Substitutions in a minibinder against a Riboviria capsid protein

Target, a capsid protein from Riboviria: MTTSITIKDSAGTDTVFTVVRQPSGNQSAILHAVNVTAGMNRTGYAKVELSTRIVNGKTTPVASVTVPFGAVVNGNFVKSGQVSDTRQATQPADAPEKARLDAAAFAKNLAANAQVAALFETGLI

Starting minibinder: SSPEEEEEKMLDMQDSLHNYVVLVKQGRPGEFDPKEMERLKEMAKESPYPRTFFDTYMEKAAKA

Folding the sequences together gives this model.
Amino acid sequence: MTTSITIKDSAGTDTVFTVVRQPSGNQSAILHAVNVTAGMNRTGYAKVELSTRIVNGKTTPVASVTVPFGAVVNGNFVKSGQVSDTRQATQPADAPEKARLDAAAFAKNLAANAQVAALFETGLI
Amino acid sequence: SSPEEEEEKMLDMQDSLHNYVVLVKQGRPGEFDPKEMERLKEMAKESPYPRTFFDTYMEKAAKA
């Protein structure tokens, strides 16, 4: 597994997520955003989790992102909540390669589609 | 060691590196404990995962 991934935030700025827990069996890999804001602590880092489950040849890959929010109180970040988003696929053992690849491509391109992106940014259709 | 212990080590490393960068941004890098910096450098030599944390935070410090 790579040691980090870099993805853009809403401003288009690169954010490096670095591995704090390697994947092990069915356990997720966990990556934390590098965040240098004064007062930030481990409860406030954005997080990426990557996992897959394999049962009888059926695979269920999952990728999730969690962004905590809160306020700095007395010089320390105090979390009050979080926003999360999760992508999950179901891949039967007998799925043809074309169907698996098409589903992954559609999911990726759907997330990038302007109407769908607006849905997720606003919560409105 | 257990996966939980390794995760805690990485979280402790992130906390220390974060504190270093904050001190650099405040113009106070000399206040960071030099023994802790040596510990972080030694961790960075052990495997690619702590190395990536170290390098990424040092890059942030250099740009502060």
């Amino acid at each position: 597994m790579t040691t980090s991934i870099t993805i853009k935030d809403s401003a288009g700025t690169d954010t490096v997520f670095t591995v704090v827990r390697q994947p092990s069996g069915n356990q997720s890999a966990i990556l934390h955003a590098v965040n240098v804001t004064a007062g930030m602590n481990r409860t406030g880092y954005a997080k990426v989790e990557l996992s897959t489950r394999i049962v009888n040849g059926k695979t269920t890959p999952v990728a999730s992102v969690t962004v905590p929010f809160g306020a700095v109180v007395n010089g320390n970040f105090v979390k009050s909540g979080q926003v999360s988003d999760t992508r999950q696929a179901t891949q039967p053992a007998d799925a043809p390669e074309k169907a698996r690849l098409d589903a992954a491509a559609f999911a990726k391109n759907l997330a990038a589609n302007a109407q769908v992106a607006a849905l997720f940014e606003t919560g409105l259709i | 060691s257990s996966p939980e212990e390794e995760e805690e080590k990485m979280l402790d490393m992130q906390d220390s590196l974060h504190n270093y960068v904050v001190l650099v941004k405040q113009g106070r890098p000399g206040e960071f404990d030099p023994k802790e910096m040596e510990r972080l450098k030694e961790m960075a030599k052990e495997s690619p995962y702590p190395r990536t944390f170290f390098d990424t935070y040092m890059e942030k410090a250099a740009k502060a």

All structures and binding effects described here were predicted by computation, and none is an experimental finding.

1. The first design carried Y49H. In binder helix 3, Tyr49 had packed on target Thr3, Val19 and Gln22 and hydrogen-bonded to the Met1 backbone. In silico, affinity fell far below that of the starting sequence, which remained the baseline. His49 kept the packing partners but hydrogen-bonded to Gln22 instead of Met1. Its smaller, more polar ring may have covered this patch less well.

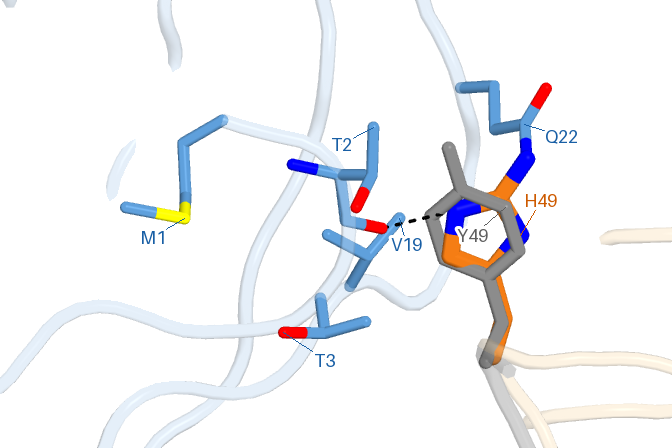
Y49H near target Met1, Thr3, Val19 and Gln22, with the old side chain gray, the new one orange and target residues blue. Each close-up shows one of several predicted models, with close polar atoms joined by dashes; the description keeps to bonds found in a majority of the models.

2. H18N changed a helix 1 histidine that had packed on a target loop and hydrogen-bonded to the backbone of Asn35, Thr37 and Met40. Recognition was predicted to improve, and this became the baseline. Asn18 kept only the Thr37 bond, but binder Lys25 gained packing on Val36, Phe53 reached Val34, and Tyr57 bonded to the Asn35 backbone. The smaller residue perhaps let its neighbors settle closer.

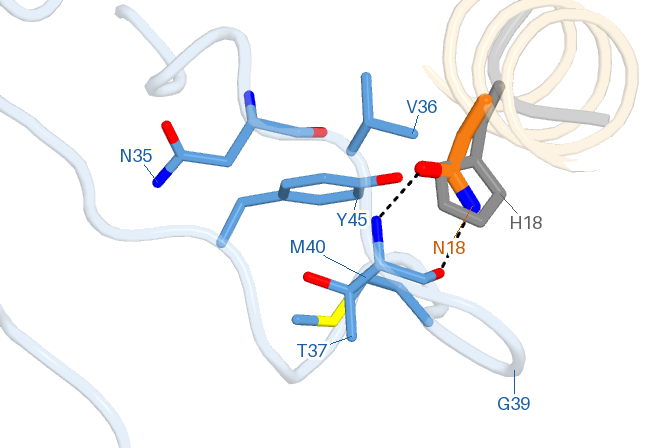
H18N beside target Asn35, Thr37 and Met40.

3. T56D replaced a helix 3 threonine that had rested on target Val16 and Val34. Modeling suggested that the binder lost affinity. Asp56 hydrogen-bonded to Thr18 but left Val16, and a carboxylate probably suited the valine surface less well than threonine's methyl group.

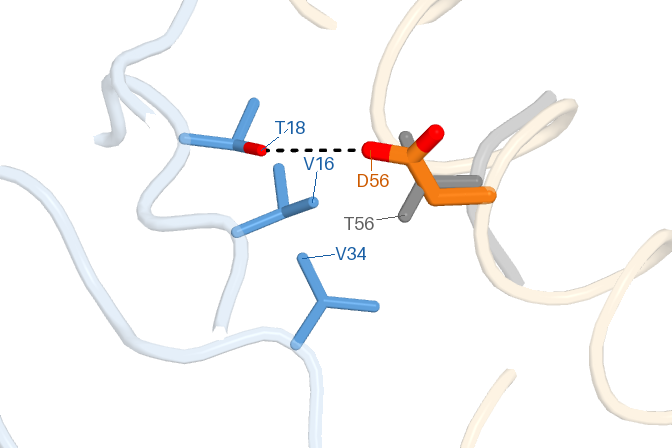
T56D with target Val16, Thr18 and Val34.

4. E4R, E6Q, L11K and Q14S came together in helix 1. Glu4 and Glu6 had only grazed the target, whereas Leu11 had packed on Val20 and Arg42, and Gln14 had lain against Tyr45 and hydrogen-bonded to His32 and the Ala33 backbone. The predicted result was a large affinity loss, with no reliable bound structure. Placing lysine near Arg42 and shortening Gln14 were plausible causes, though neither was isolated.

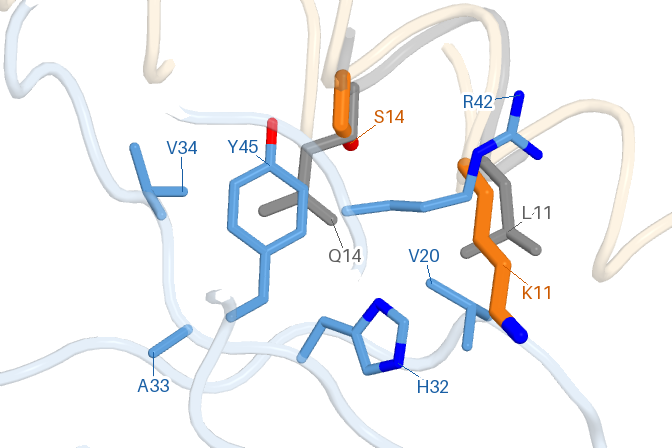
Q14S and L11K near target Val20, His32, Ala33, Arg42 and Tyr45.

5. N18Y replaced the asparagine bonded to the target's Thr37 backbone. Computed affinity declined relative to the baseline. Tyr18 packed on the loop and bonded to the backbone of Thr37, Gly39 and Met40, but binder Val22, Thr52 and Phe53 lost packing on Ala38, Thr18 and Val34, respectively. The bulky ring may have made its contacts at their expense.

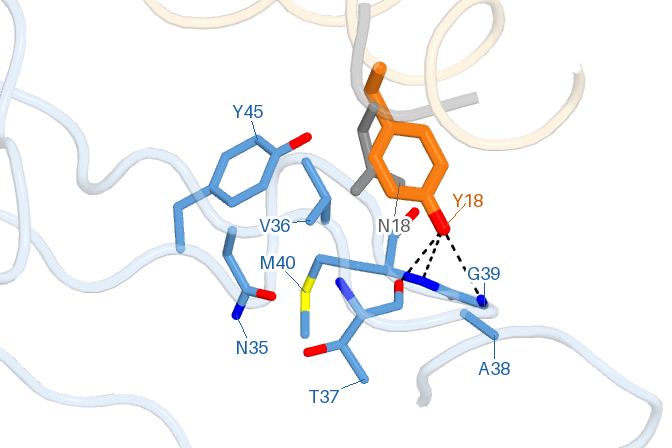
N18Y against the target loop from Asn35 to Met40.

6. N18S put serine in place of the same asparagine and its bond to target Thr37. Recognition was expected to deteriorate sharply. Ser18 bonded to the Asn35 backbone instead, while binder Phe53 traded Val34 for Val19. Serine may have been too short to hold the loop at Thr37, so smaller was not simply better.

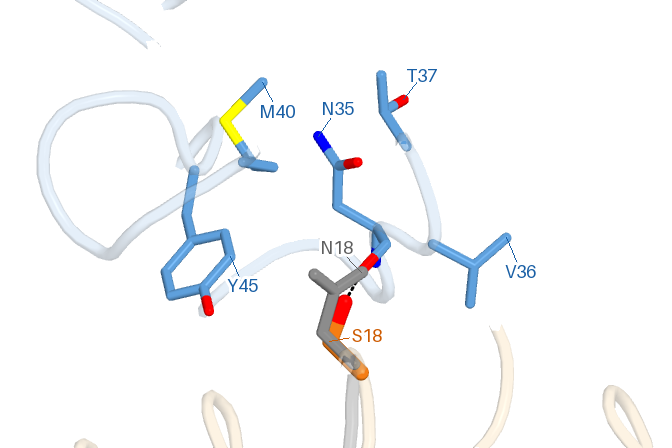
N18S near target Asn35 and Thr37.

7. V22S and Y49D removed a valine that had packed on target Ala38 and the tyrosine that had covered Thr3, Val19 and Gln22. Modeling suggested that the binder lost much of its affinity, and it could not be placed with confidence. Both substitutions gave up nonpolar surface, so either could have contributed.

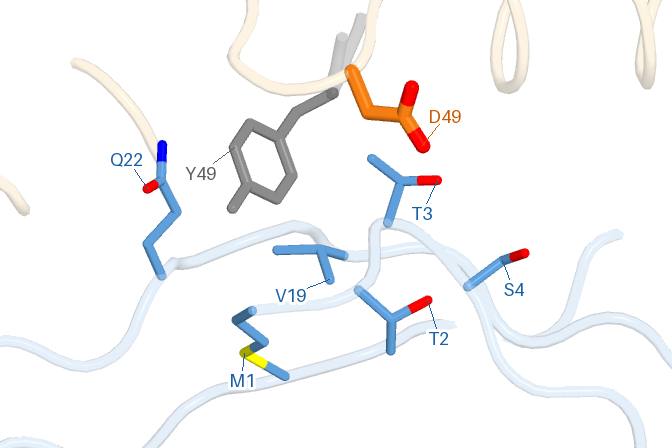
Y49D, laid onto the earlier design's pose, near target Thr3, Val19 and Gln22.

8. The next design combined E8D, Q14L, Y49W and F53W. Glu8 had formed a salt bridge with target Arg42, Gln14 had bonded to His32 and Ala33, Tyr49 had covered Val19, and Phe53 had packed on Thr18, Val20 and Val34. A large affinity loss was predicted, without a dependable pose. Leucine could not supply glutamine's side-chain hydrogen bonds, and the tryptophans may have crowded the surface, but the effects were inseparable.

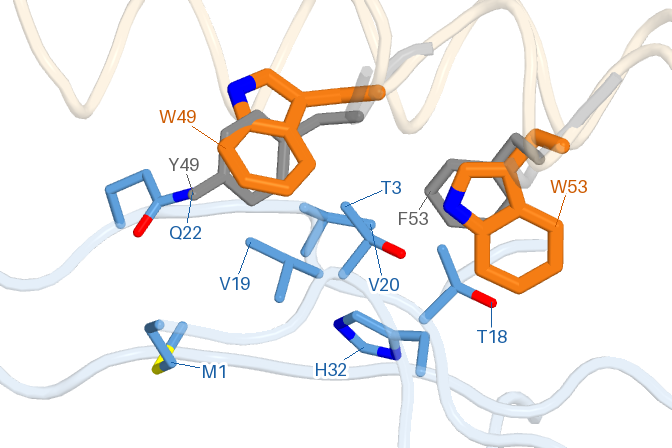
Y49W and F53W near target Thr3, Thr18, Val19, Val20 and Gln22.

9. E4P, L11I, V21L and Y49V altered residues that had, respectively, brushed target Gln27, packed on Val20 and Arg42, touched Val36, and covered the Val19 patch. In silico, affinity dropped far below the baseline. Ile11 and Leu21 kept their partners, but Val49 reached only Thr3. Binder Asn18 also lost its Thr37 bond, and Tyr57 and Lys60 left Val36. Losing the ring at 49 was one possible cause among several.

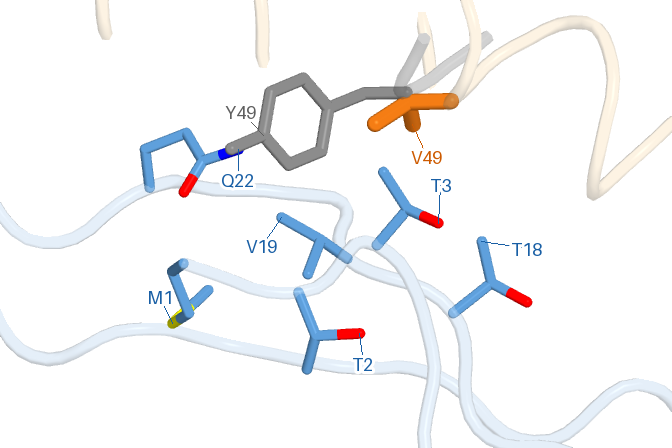
Y49V near target Thr3, Val19 and Gln22.

10. M43L and K60I changed a helix 2 methionine with no lasting target contact and a helix 3 lysine that had lain on target Val34 and Val36. Recognition was predicted to continue about unaltered, and the baseline was kept. Leu43 made no stable contact either, and Ile60 touched only Val36. Position 60 apparently needed nonpolar contact more than charge.

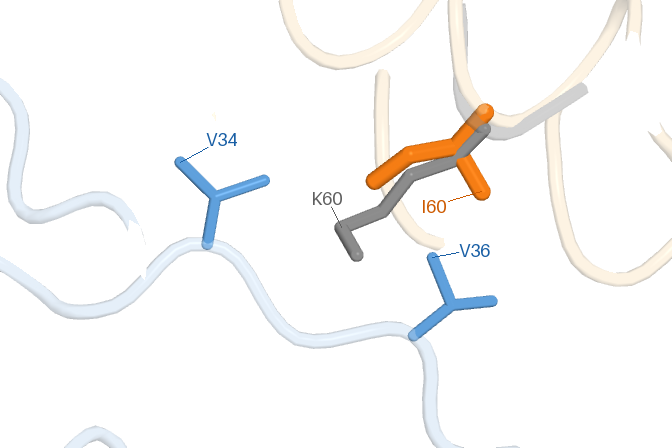
K60I beside target Val34 and Val36.

11. P3L, E7P, V21T and F53N were made together. Pro3 had skimmed target Ser24 and Gln27, Glu7 had formed a salt bridge with Arg21, Val21 had touched Val36, and Phe53 had packed on Thr18, Val20 and Val34. Modeling suggested a severe loss of affinity and gave no trustworthy pose. Pro7 removed a charge partner and may have distorted helix 1, while Thr21 and Asn53 made nonpolar contact sites more polar.

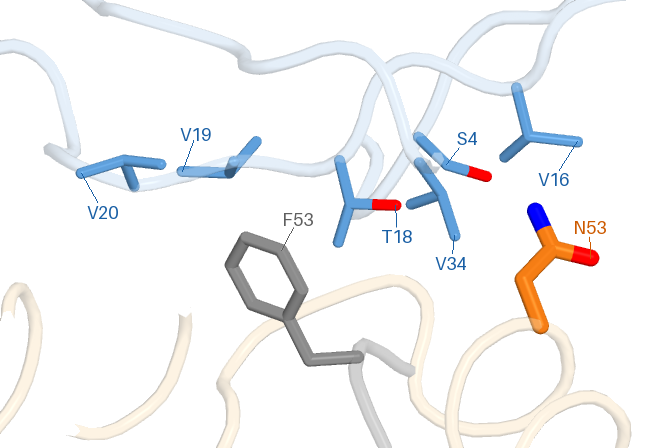
F53N, laid onto the earlier design's pose, near target Thr18, Val20 and Val34.

12. Y49R exchanged the tyrosine spanning target Met1, Thr3, Val19 and Gln22 for arginine. The prediction was an affinity loss. Arg49 packed on Val19 and Gln22 and bonded to the Val20 backbone, but lost Met1 and Thr3. A flexible, charged chain probably replaced the flat ring only in part.

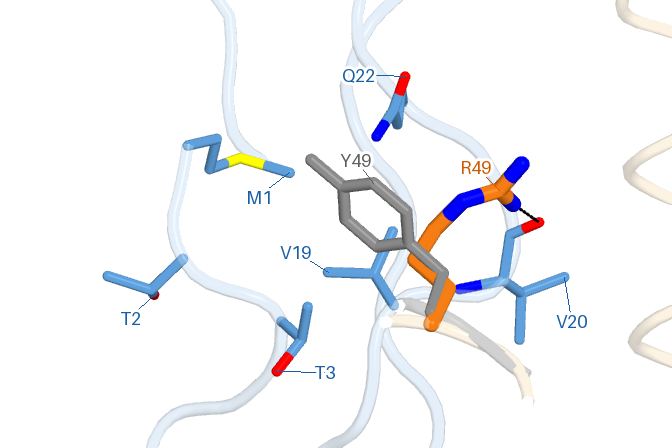
Y49R with target Met1, Thr3, Val19, Val20 and Gln22.

13. D15E and F53I changed an aspartate paired with target Arg42 and the phenylalanine on Thr18, Val20 and Val34. Computed affinity improved, and both entered the baseline. Glu15 kept the salt bridge, packed on Asn41 and Arg42, and bonded to the Arg42 backbone, while Ile53 touched only Thr18. Glutamate's longer reach may have helped, but neither substitution was tested alone.

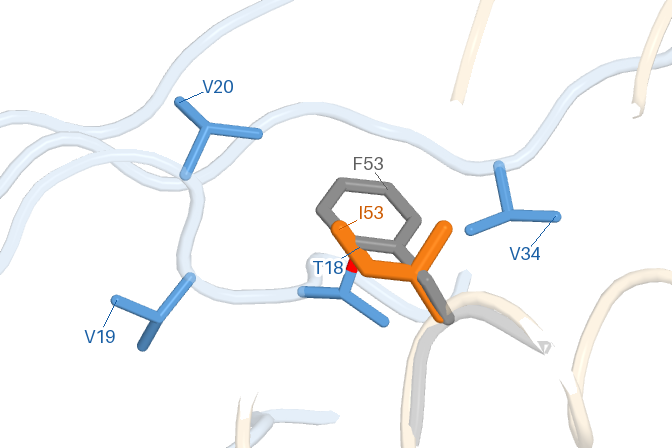
F53I near target Thr18, Val20 and Val34.

14. Y49F and K60I removed the hydroxyl of Tyr49, which had bonded to target Met1 and Gln22, and the lysine lying on Val34 and Val36. Recognition was expected to stay about the same, so neither was carried forward. Phe49 packed on Met1, Thr3, Val19 and Gln22, and Ile60 on Val36. Since K60I had also been tolerated in design 10, the tyrosine hydroxyl appeared dispensable.

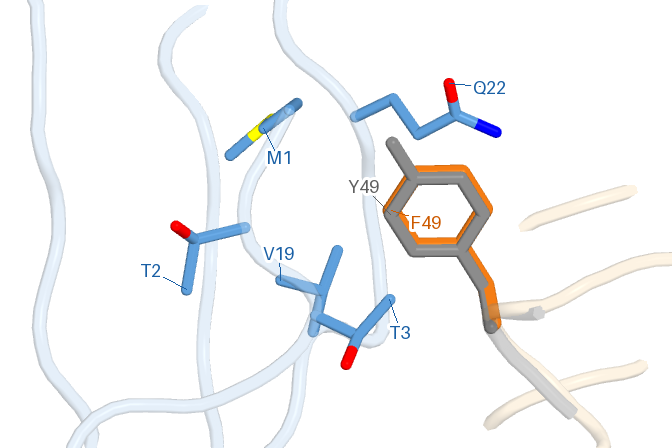
Y49F with target Met1, Thr3, Val19 and Gln22.

15. E15D, N18H, Y49F and I53M were combined. Glu15 had engaged target Asn41 and Arg42, Asn18 had bonded to Thr37, Tyr49 had covered the Val19 patch, and Ile53 had touched Thr18. Modeling suggested that the binder gained affinity, making this the baseline. Asp15 kept the salt bridge, His18 regained backbone bonds to Asn35 and Met40, and Phe49 covered the patch. Met53 only grazed Thr18, Val19 and Val20, while binder Thr56 gained packing on Thr18. As histidine had earlier trailed asparagine, its value may have depended on the surrounding residues. The contacts did not single out a cause.

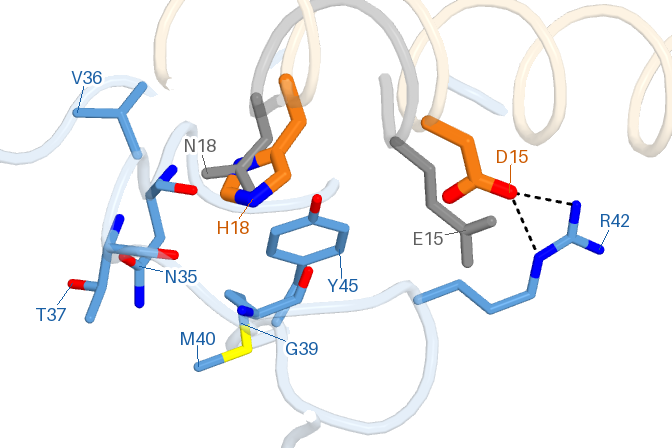
N18H and E15D near target Asn35, Thr37, Met40 and Arg42.

16. H18N and F49D replaced the histidine holding the target's Asn35 to Met40 loop and the ring on Met1, Thr3, Val19 and Gln22. A large affinity loss was predicted. Asn18 kept Val36 and the Thr37 bond but lost Asn35 and Met40, and Asp49 lost Met1 and Thr3. Because H18N had helped in design 2, aspartate was the likelier cause, although the background had changed.

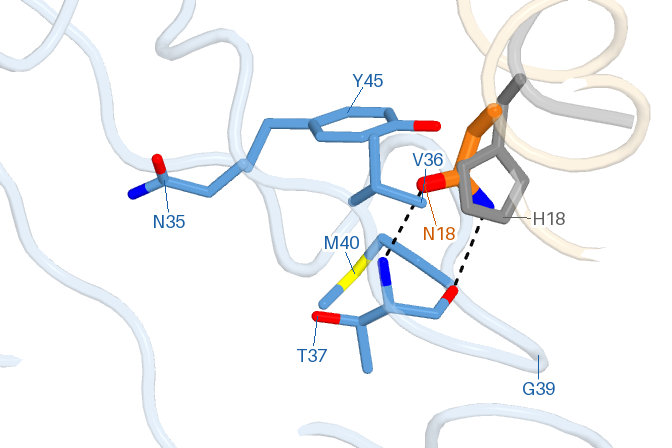
H18N beside target Asn35, Val36, Thr37 and Met40.

17. E8N and L11F changed a glutamate paired with target Arg42 and the leucine on Val20 and Arg42. In silico, affinity declined relative to the baseline. Asn8 made no lasting contact, while Phe11 kept leucine's partners and added His32. The lost salt bridge may have outweighed the added packing, or the ring may have fitted poorly.

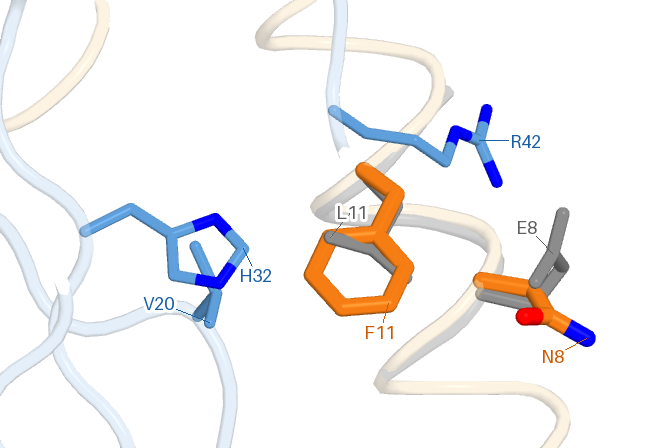
L11F and E8N near target Val20, His32 and Arg42.

Design 15 was the best overall, with a confidently modeled interface and predicted binding far better than at the start. Positions 15 and 18 had reverted, so it differed from the starting minibinder only by Y49F and F53M.

Final minibinder: SSPEEEEEKMLDMQDSLHNYVVLVKQGRPGEFDPKEMERLKEMAKESPFPRTMFDTYMEKAAKA

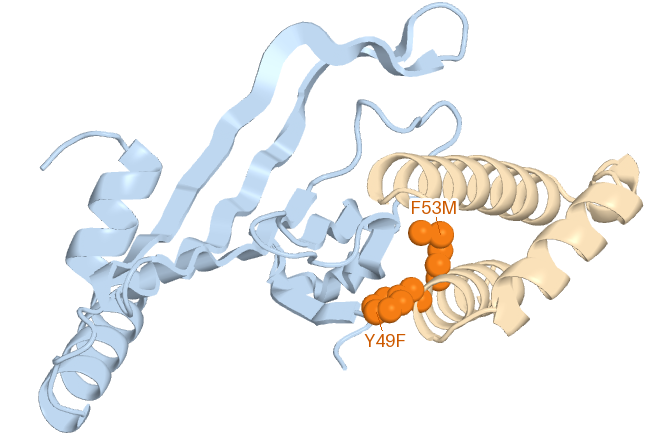
The final complex, with the target pale blue, the binder pale orange and the side chains that differ from the start as orange spheres.

Against this target, the predictions favor an interface carried by binder helices 1 and 3. In helix 1, they favor acidic residues at 7, facing target Arg21, and at 8, 12 and 15, around Arg42. They also favor keeping Leu11 on Val20, Gln14 bonded to His32 and Ala33, and Val21 and Val22 on Val36 and Ala38, although these were only changed in combinations. Position 18 is best served by a medium-sized side chain that hydrogen-bonds to the Thr37 backbone: histidine or asparagine, depending on context, rather than serine or tyrosine.

In helix 3, the predictions favor phenylalanine or tyrosine at 49, over target Met1, Thr3, Val19 and Gln22. Position 53 appears to suit a nonpolar residue that need not be aromatic, with methionine in the best design. Thr56, Tyr57 and Lys60 cover target Val16, Val34 and Val36, and isoleucine is tolerated at 60. The predictions argue against histidine, charged or small residues at 49, aspartate at 56, and judging a substitution by its added contacts alone.